# Antibody contacts on an ArnR1-like winged helix domain

The binder covers a helical face of its target, together with neighbouring strands and loops, where hydrophobic and charged side chains lie close together. The target is an ArnR1-like winged helix-turn-helix domain-containing protein from a Nitrososphaeraceae archaeon, and the binder is an antibody Fv.

Target sequence: MMKNRHRSRGEIIASILQAVNGNSLRQTEILYRTYLSHNLLKEYLVLLLENELIEYTAGERTFKTTGKGMRYLQMYAQLGQLIVKQDSKFTLSDVSPMWG

Starting design: VH: EVQLVESGAEVKKPGSSVKVSCKASGYKFAYLMIHWVRQAPGQGLEWMGGIIPVFHDIYYAQKFQGRVTITADESTSTAYMELSSLRSEDTAVYYCARARYRLGLRLDVWGQGTTVTVSS VL: QSALTQPASVSGSLGQSVTISCTGTSSDFGGGRSVSWYQQHPGKAPNLMIYEKKRSGGVSNRFSGSKSGNTASLTISGLQAEDEADYYCSSNLDFTDQVFGGGTKLTVL

A model of the two together, with the target as the first chain:
């Protein structure tokens, strides 16, 4: 049954890290690129900052993926290679920073 | 090495305001939340509110909505809690605490507490 | 209202084990709400002991937490004199909605 697509926690984390990988973005820019609600994005940004997967630049109010965050993305991609695609509307590659 | 140091004890008259400071050191202040919890003499812990400094997002317990103002200054790594229209029932120890979110919200580092006494 | 219920006091002798309960409603413990435990000695700030059944850094393995249904439990084995304190449970769903229990005074005999 195809009512709503629900992203896993790992998919959401990866999409945020991809959005700010190589780019320093403000929260509103990340929101646009990840299609998250304001509240849900804030919860994930808190989680990612706490685990040092992203870093924040106070004067610019921007976020950027850290080296640890890039390692997370690599490991997540490796796990995704073990999963058979279930639905043509979703792949791990569809959550790309280039969508933003 | 992580520390939260609160401002000194205060004696206040009813109807006045108090502002307690909480200076953080030993971690990236902007990254983690600061929550405020009070404890009246002989009573339990009562959550008042919190702030996420990076977002300047502020959350208040409904009981204190309208009387409490929570702020943060990233340049000095200091959080503030101001309680207005003080009453004798506001006599308590006021704690700031650093909150972590992974595996549930938890207050892992506490300030020493600020005693506020409201009396005529 | 969503108040967590703890016994007012518990006691135990040196070397015994004691368990402190914390009971809420399904709204307090359901829906992914997390449970934490704090220890507070007289005149001191609270100290985080247990979160989601895990011990906080530096906390003795004599302290353990569990949760079943609408009841969370803190178990302290091998009671020592310094374990005499007040113990608070707390519950939260996100980073803004925190509720504390009323506290339990542990007396070591």

All structures and binding outcomes here are computed predictions, not laboratory measurements. Binder residues are marked HC (heavy chain) or LC (light chain), and unmarked residues belong to the target. Numbering is sequential along each chain. Each variant is built on the current lead and compared with it.

## CDR-H1 and neighbouring loops

With HC L32R/M33G/V54E/F55Q, predicted affinity is lower than for the starting design. Neither molecule can be placed reliably on the target, so contacts cannot explain the difference.

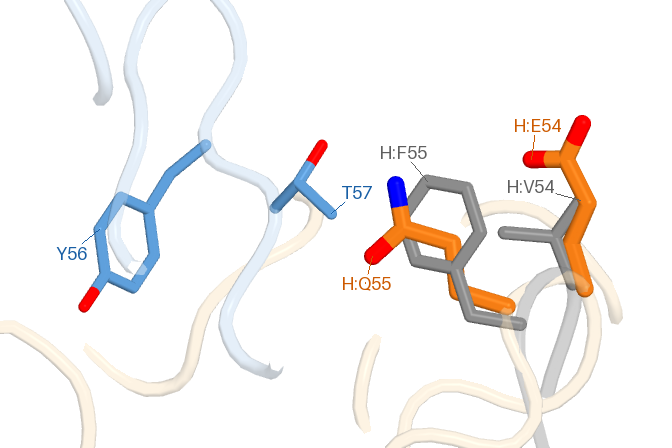
HC V54E/F55Q near target Tyr56 and Thr57, with the old binder laid onto the new pose, old side chains gray, new ones orange and target residues blue. Throughout, dashed lines are the polar contacts of just the one model drawn; some don't hold up in repeat predictions, and the text doesn't count them.

HC Y31N/V54L also weakens the modelled interaction. The binding position remains uncertain, and the starting design stays the current lead.

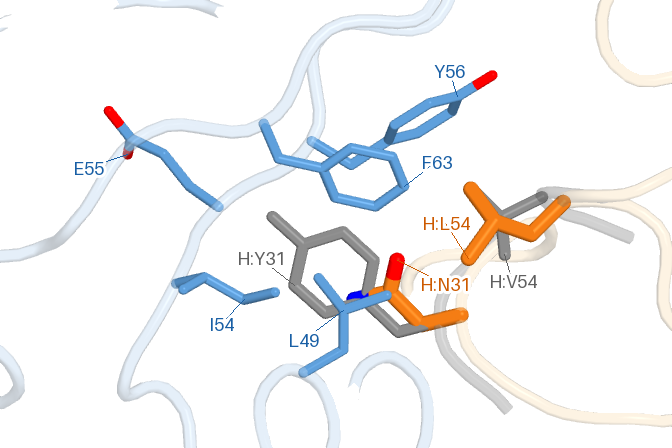
HC Y31N/V54L near target Leu49, Tyr56 and Phe63.

HC A30L/Y31N/R102S with LC F29V increases predicted affinity and becomes the current lead. The binder now has a well-defined pose. HC Leu30 rests against Tyr56 and Ala58, while HC Asn31 touches Leu49 and hydrogen-bonds to its backbone. In CDR-H3, HC Ser102 hydrogen-bonds to Glu50 through both backbone and side chain, offering donors well suited to a carboxylate. LC Val29 makes no lasting contact. No single change can take the credit, and HC Y31N was also part of the previous, weaker variant.

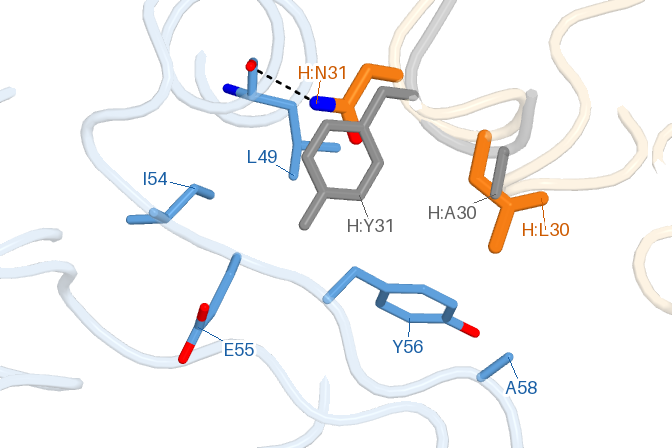
HC A30L/Y31N beside target Leu49, Tyr56 and Ala58.

## CDR-H3 and CDR-L3 along the helix

The modelled interaction gets stronger with HC Y101W and LC D94N, and both are carried forward. HC Tyr101 lay against Glu43 and Val46. The tryptophan gives up that packing but keeps the backbone hydrogen bond to Glu50, and LC Phe95 gains contact with Val46. LC position 94 has no steady contact before or after. The aromatic rings may now share the helix surface better, though the contacts do not settle the cause.

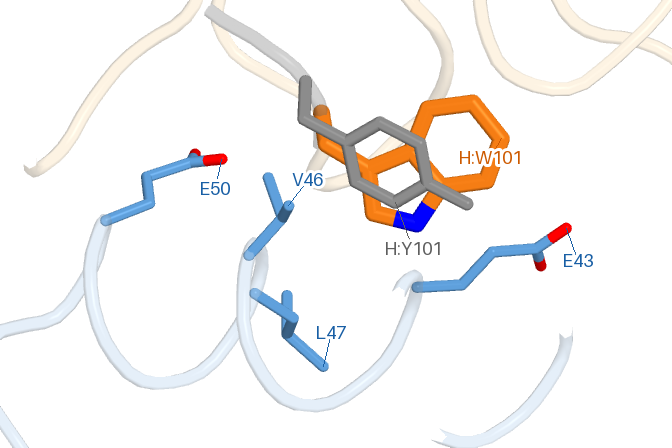
HC Y101W with target Glu43, Val46, Leu47 and Glu50.

For HC D57E/W101G with LC F95K, predicted affinity decreases. HC Glu57 preserves the aspartate's salt bridge to Lys42, and HC Gly101 still bonds to Glu50 through its backbone. LC Lys95 trades packing against Glu43 and Val46 for a salt bridge to Glu43, and HC Ser102 loses its hydrogen bonds to Glu50. Glycine may loosen CDR-H3, and an ion pair may be a poor substitute for aromatic packing.

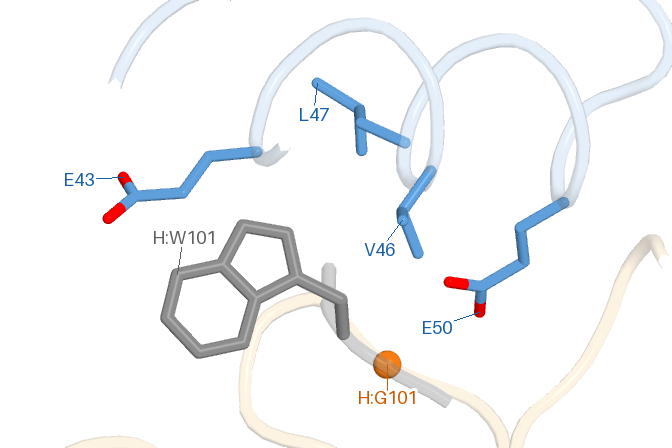
HC W101G with target Glu43, Val46, Leu47 and Glu50.

HC N31D/W101R gives a lower predicted affinity. HC Asp31 still touches Leu49 but loses the hydrogen bond to its backbone, as expected when a carboxylate replaces an amide donor. HC Arg101 keeps the backbone bond to Glu50 and adds packing and a salt bridge with Glu43, while LC Phe95 loses contact with Glu43 and Val46. Once again, pairing a charge with Glu43 does not appear to make up for the accompanying losses.

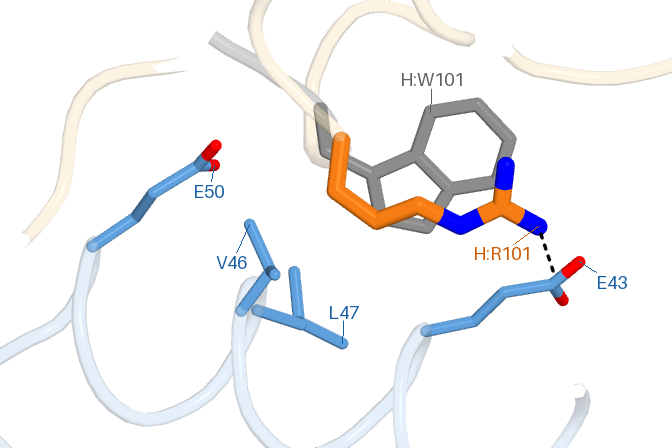
HC W101R with target Glu43, Val46, Leu47 and Glu50.

## The hydrophobic patch and its edges

Predicted affinity decreases sharply with HC V54M/F55V. In the current lead, these CDR-H2 residues cover a largely hydrophobic patch: HC Val54 meets Leu49, Tyr56 and Phe63, and HC Phe55 meets Gln27, Lys42, Leu45 and Val46. The variant has no dependable pose. Both replacements are hydrophobic, which suggests that shape matters here as well.

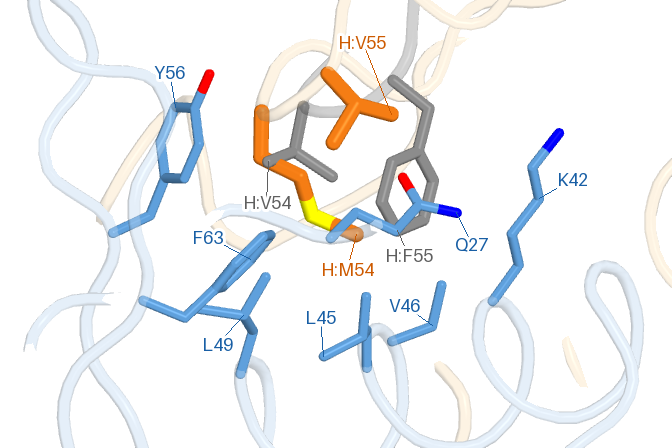
HC V54M/F55V among target Leu45, Val46, Leu49, Tyr56 and Phe63.

HC L30I/N31D/I52L makes the modelled interaction much weaker. In the current lead, HC Leu30 contacts Tyr56, HC Asn31 bonds to the Leu49 backbone and HC Ile52 just grazes Val46. The variant cannot be placed with confidence. Losing the amide donor may contribute again, as may the altered branching of the other side chains.

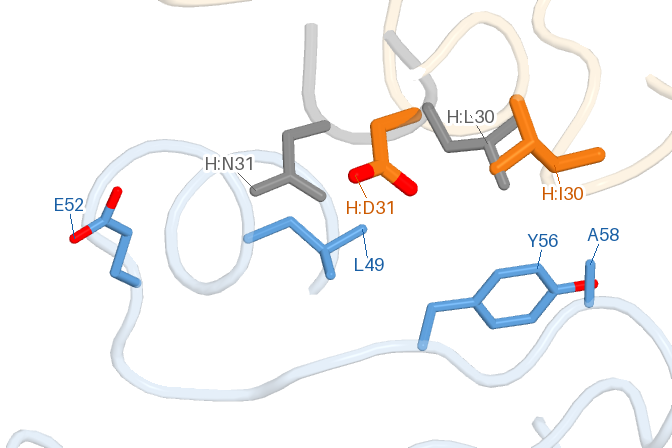
HC L30I/N31D near target Leu49, Glu52, Tyr56 and Ala58.

With HC L32R and LC F95Y, predicted affinity is lower. HC Arg32 lies against Glu50 as the leucine did, without forming a salt bridge. LC Tyr95 keeps contact with Glu43 but loses Val46. Either an unpaired charge or reduced hydrophobic packing could account for the result.

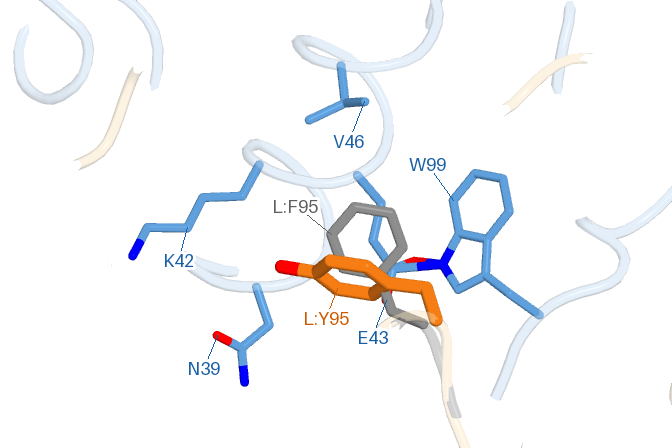
LC F95Y near target Lys42, Glu43, Val46 and Trp99.

The modelled interaction gets far weaker with HC F55I/H56E, and the pose becomes uncertain. HC His56 had no stable contact, whereas the HC Phe55 ring spanned Gln27, Lys42, Leu45 and Val46. Removing that ring is the likelier cause, although the added negative charge is not tested separately.

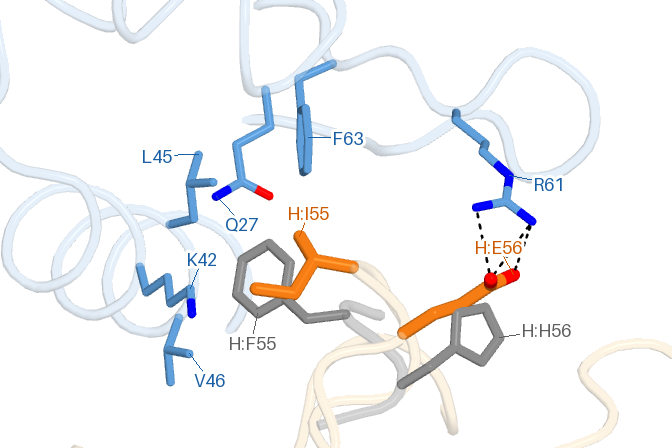
HC F55I/H56E near target Gln27, Lys42, Leu45, Val46 and Arg61.

HC V54L/H56R/R106K greatly decreases predicted affinity and leaves no reliable pose. In the current lead, HC Arg106 only brushes Glu50, so HC Val54 is the one well-packed residue being replaced. Its site against Leu49, Tyr56 and Phe63 may have little room for a longer side chain.

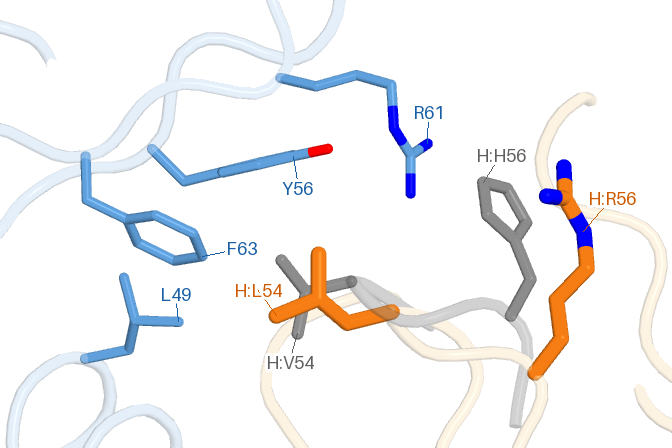
HC V54L/H56R near target Leu49, Tyr56, Arg61 and Phe63.

## The rim of the interface

Predicted affinity is higher with HC H56R/A99I, which becomes the current lead. Neither position holds a steady target contact before or after, so the contacts leave the gain unexplained. HC Arg56 is tolerated in this setting, which points toward the other changes as the source of the previous variant's loss.

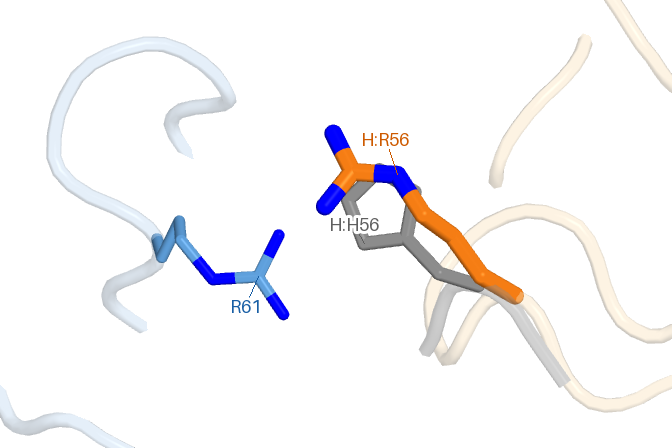
HC H56R near target Arg61.

HC F29L with LC T96R weakens the modelled interaction. Neither original residue had a lasting contact, and LC Arg96 gains none, but the pose shifts. HC Leu29 now reaches Tyr56, HC Leu30 moves from Tyr56 to Leu49 and Glu50, and HC Lys28 forms a salt bridge with Glu52. Meanwhile HC Asn31 loses both its packing and its hydrogen bond with Leu49. The new contacts seem to be worth less than the CDR-H1 arrangement they replace.

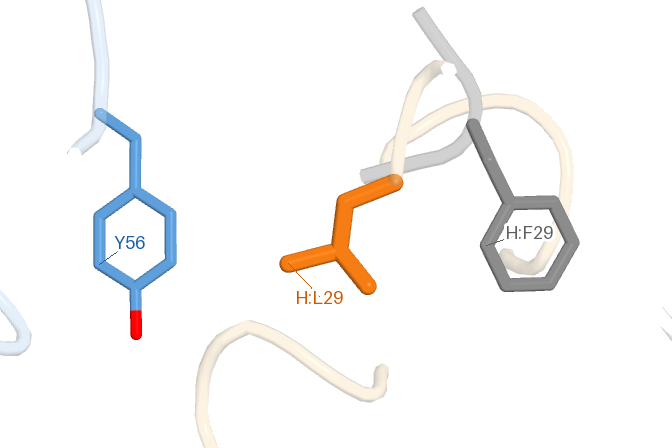
HC F29L beside target Tyr56.

## The helix face and the target's C-terminal tail

With HC M33A and LC G32L/F95W, predicted affinity increases, and this variant becomes the current lead. LC Trp95 keeps the phenylalanine's contacts with Lys42, Glu43 and Val46 and extends to Met98. HC Trp101 also reaches Met98, LC Arg33 settles against Trp99, and HC Phe55 regains a Val46 contact seen in an earlier lead. HC position 33 and LC position 32 make no steady contact in either form. The larger indole plausibly links helix and tail, though the other changes could help indirectly.

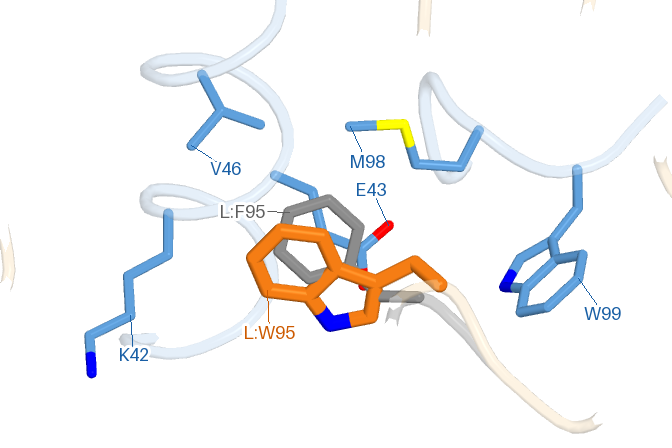
LC F95W with target Lys42, Glu43, Val46, Met98 and Trp99.

HC F55Y/R100L/W101F has a much lower predicted affinity. HC Tyr55 retains the ring's packing and adds a hydrogen bond to the Lys42 backbone. HC Leu100 still touches Glu50 but cannot form the arginine's salt bridge. HC Phe101 keeps Val46 and the backbone bond to Glu50, yet no longer packs against Glu50 or Met98. LC Arg33 also loses Trp99, and LC Trp95 loses Met98. The missing salt bridge and tail contacts probably outweigh the new hydrogen bond.

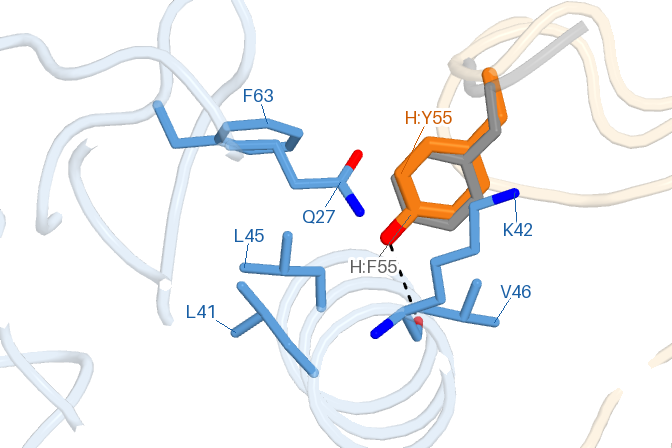
HC F55Y among target Gln27, Lys42, Leu45 and Val46.

For HC L30G/N31Y with LC R33S, the modelled interaction gets much weaker. HC Gly30 has no side chain to reach Tyr56. HC Tyr31 lies against Leu49 and Tyr56 and bonds to the backbone of Tyr56 instead of Leu49. LC Ser33 gives up Trp99 and only skims Gly100. HC Trp101 and LC Trp95 both lose Met98, and the latter also loses Val46. As in the preceding variant, a looser hold on the tail may be part of the cost.

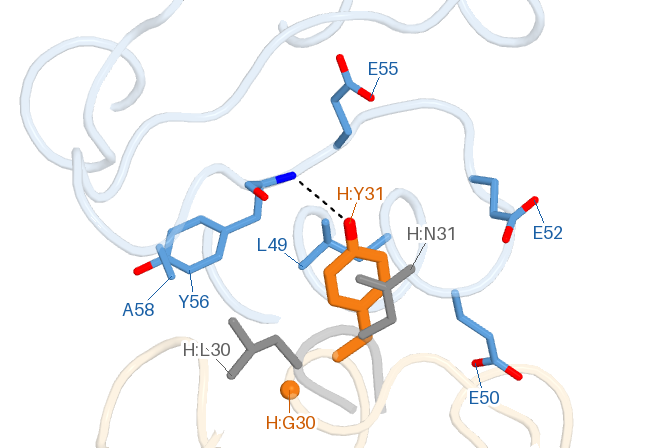
HC L30G/N31Y near target Leu49, Glu50, Tyr56 and Ala58.

## The whole interface

The best design is the lead formed by HC M33A and LC G32L/F95W. Its modelled interface is confident, and its predicted affinity is far higher than that of the starting design. In all, it carries HC A30L/Y31N/M33A/H56R/A99I/Y101W/R102S and LC F29V/G32L/D94N/F95W.

Final design: VH: EVQLVESGAEVKKPGSSVKVSCKASGYKFLNLAIHWVRQAPGQGLEWMGGIIPVFRDIYYAQKFQGRVTITADESTSTAYMELSSLRSEDTAVYYCARIRWSLGLRLDVWGQGTTVTVSS VL: QSALTQPASVSGSLGQSVTISCTGTSSDVGGLRSVSWYQQHPGKAPNLMIYEKKRSGGVSNRFSGSKSGNTASLTISGLQAEDEADYYCSSNLNWTDQVFGGGTKLTVL

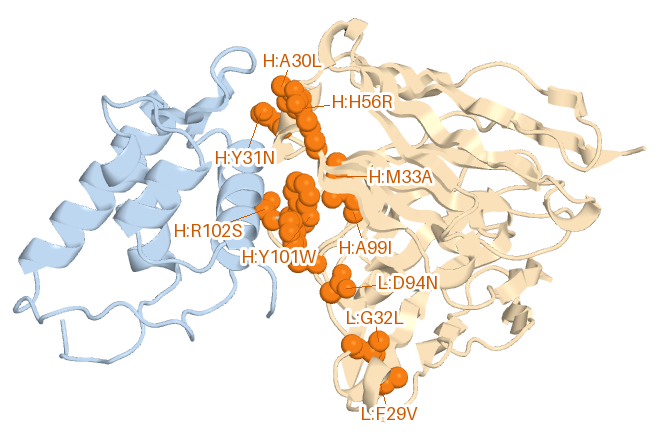
The final complex, with the target pale blue, the binder pale orange and side chains that differ from the start as orange spheres.

Because every variant combines changes, preferences at single positions remain inferences. On the hydrophobic patch, the predictions favor a compact valine at HC 54 and a phenylalanine ring at HC 55. Beside them, leucine at HC 30 covers Tyr56, an amide at HC 31 bonds to the Leu49 backbone, and an acid at HC 57 pairs with Lys42. Around Glu50, they favor the positive charge of HC Arg100, backbone donors at HC 101 and 102, a small hydroxyl side chain at HC 102 and packing from HC Leu32. Tryptophans at HC 101 and LC 95 link Val46 to Met98, while LC Arg33 and LC Asn92 lie against Trp99.

The predictions disfavor combinations that lengthen HC 54, remove the ring at HC 55, replace the amide at HC 31, or give up bonds to Glu50 or contact with the tail. They also argue against trading aromatic packing on Val46 for a salt bridge to Glu43.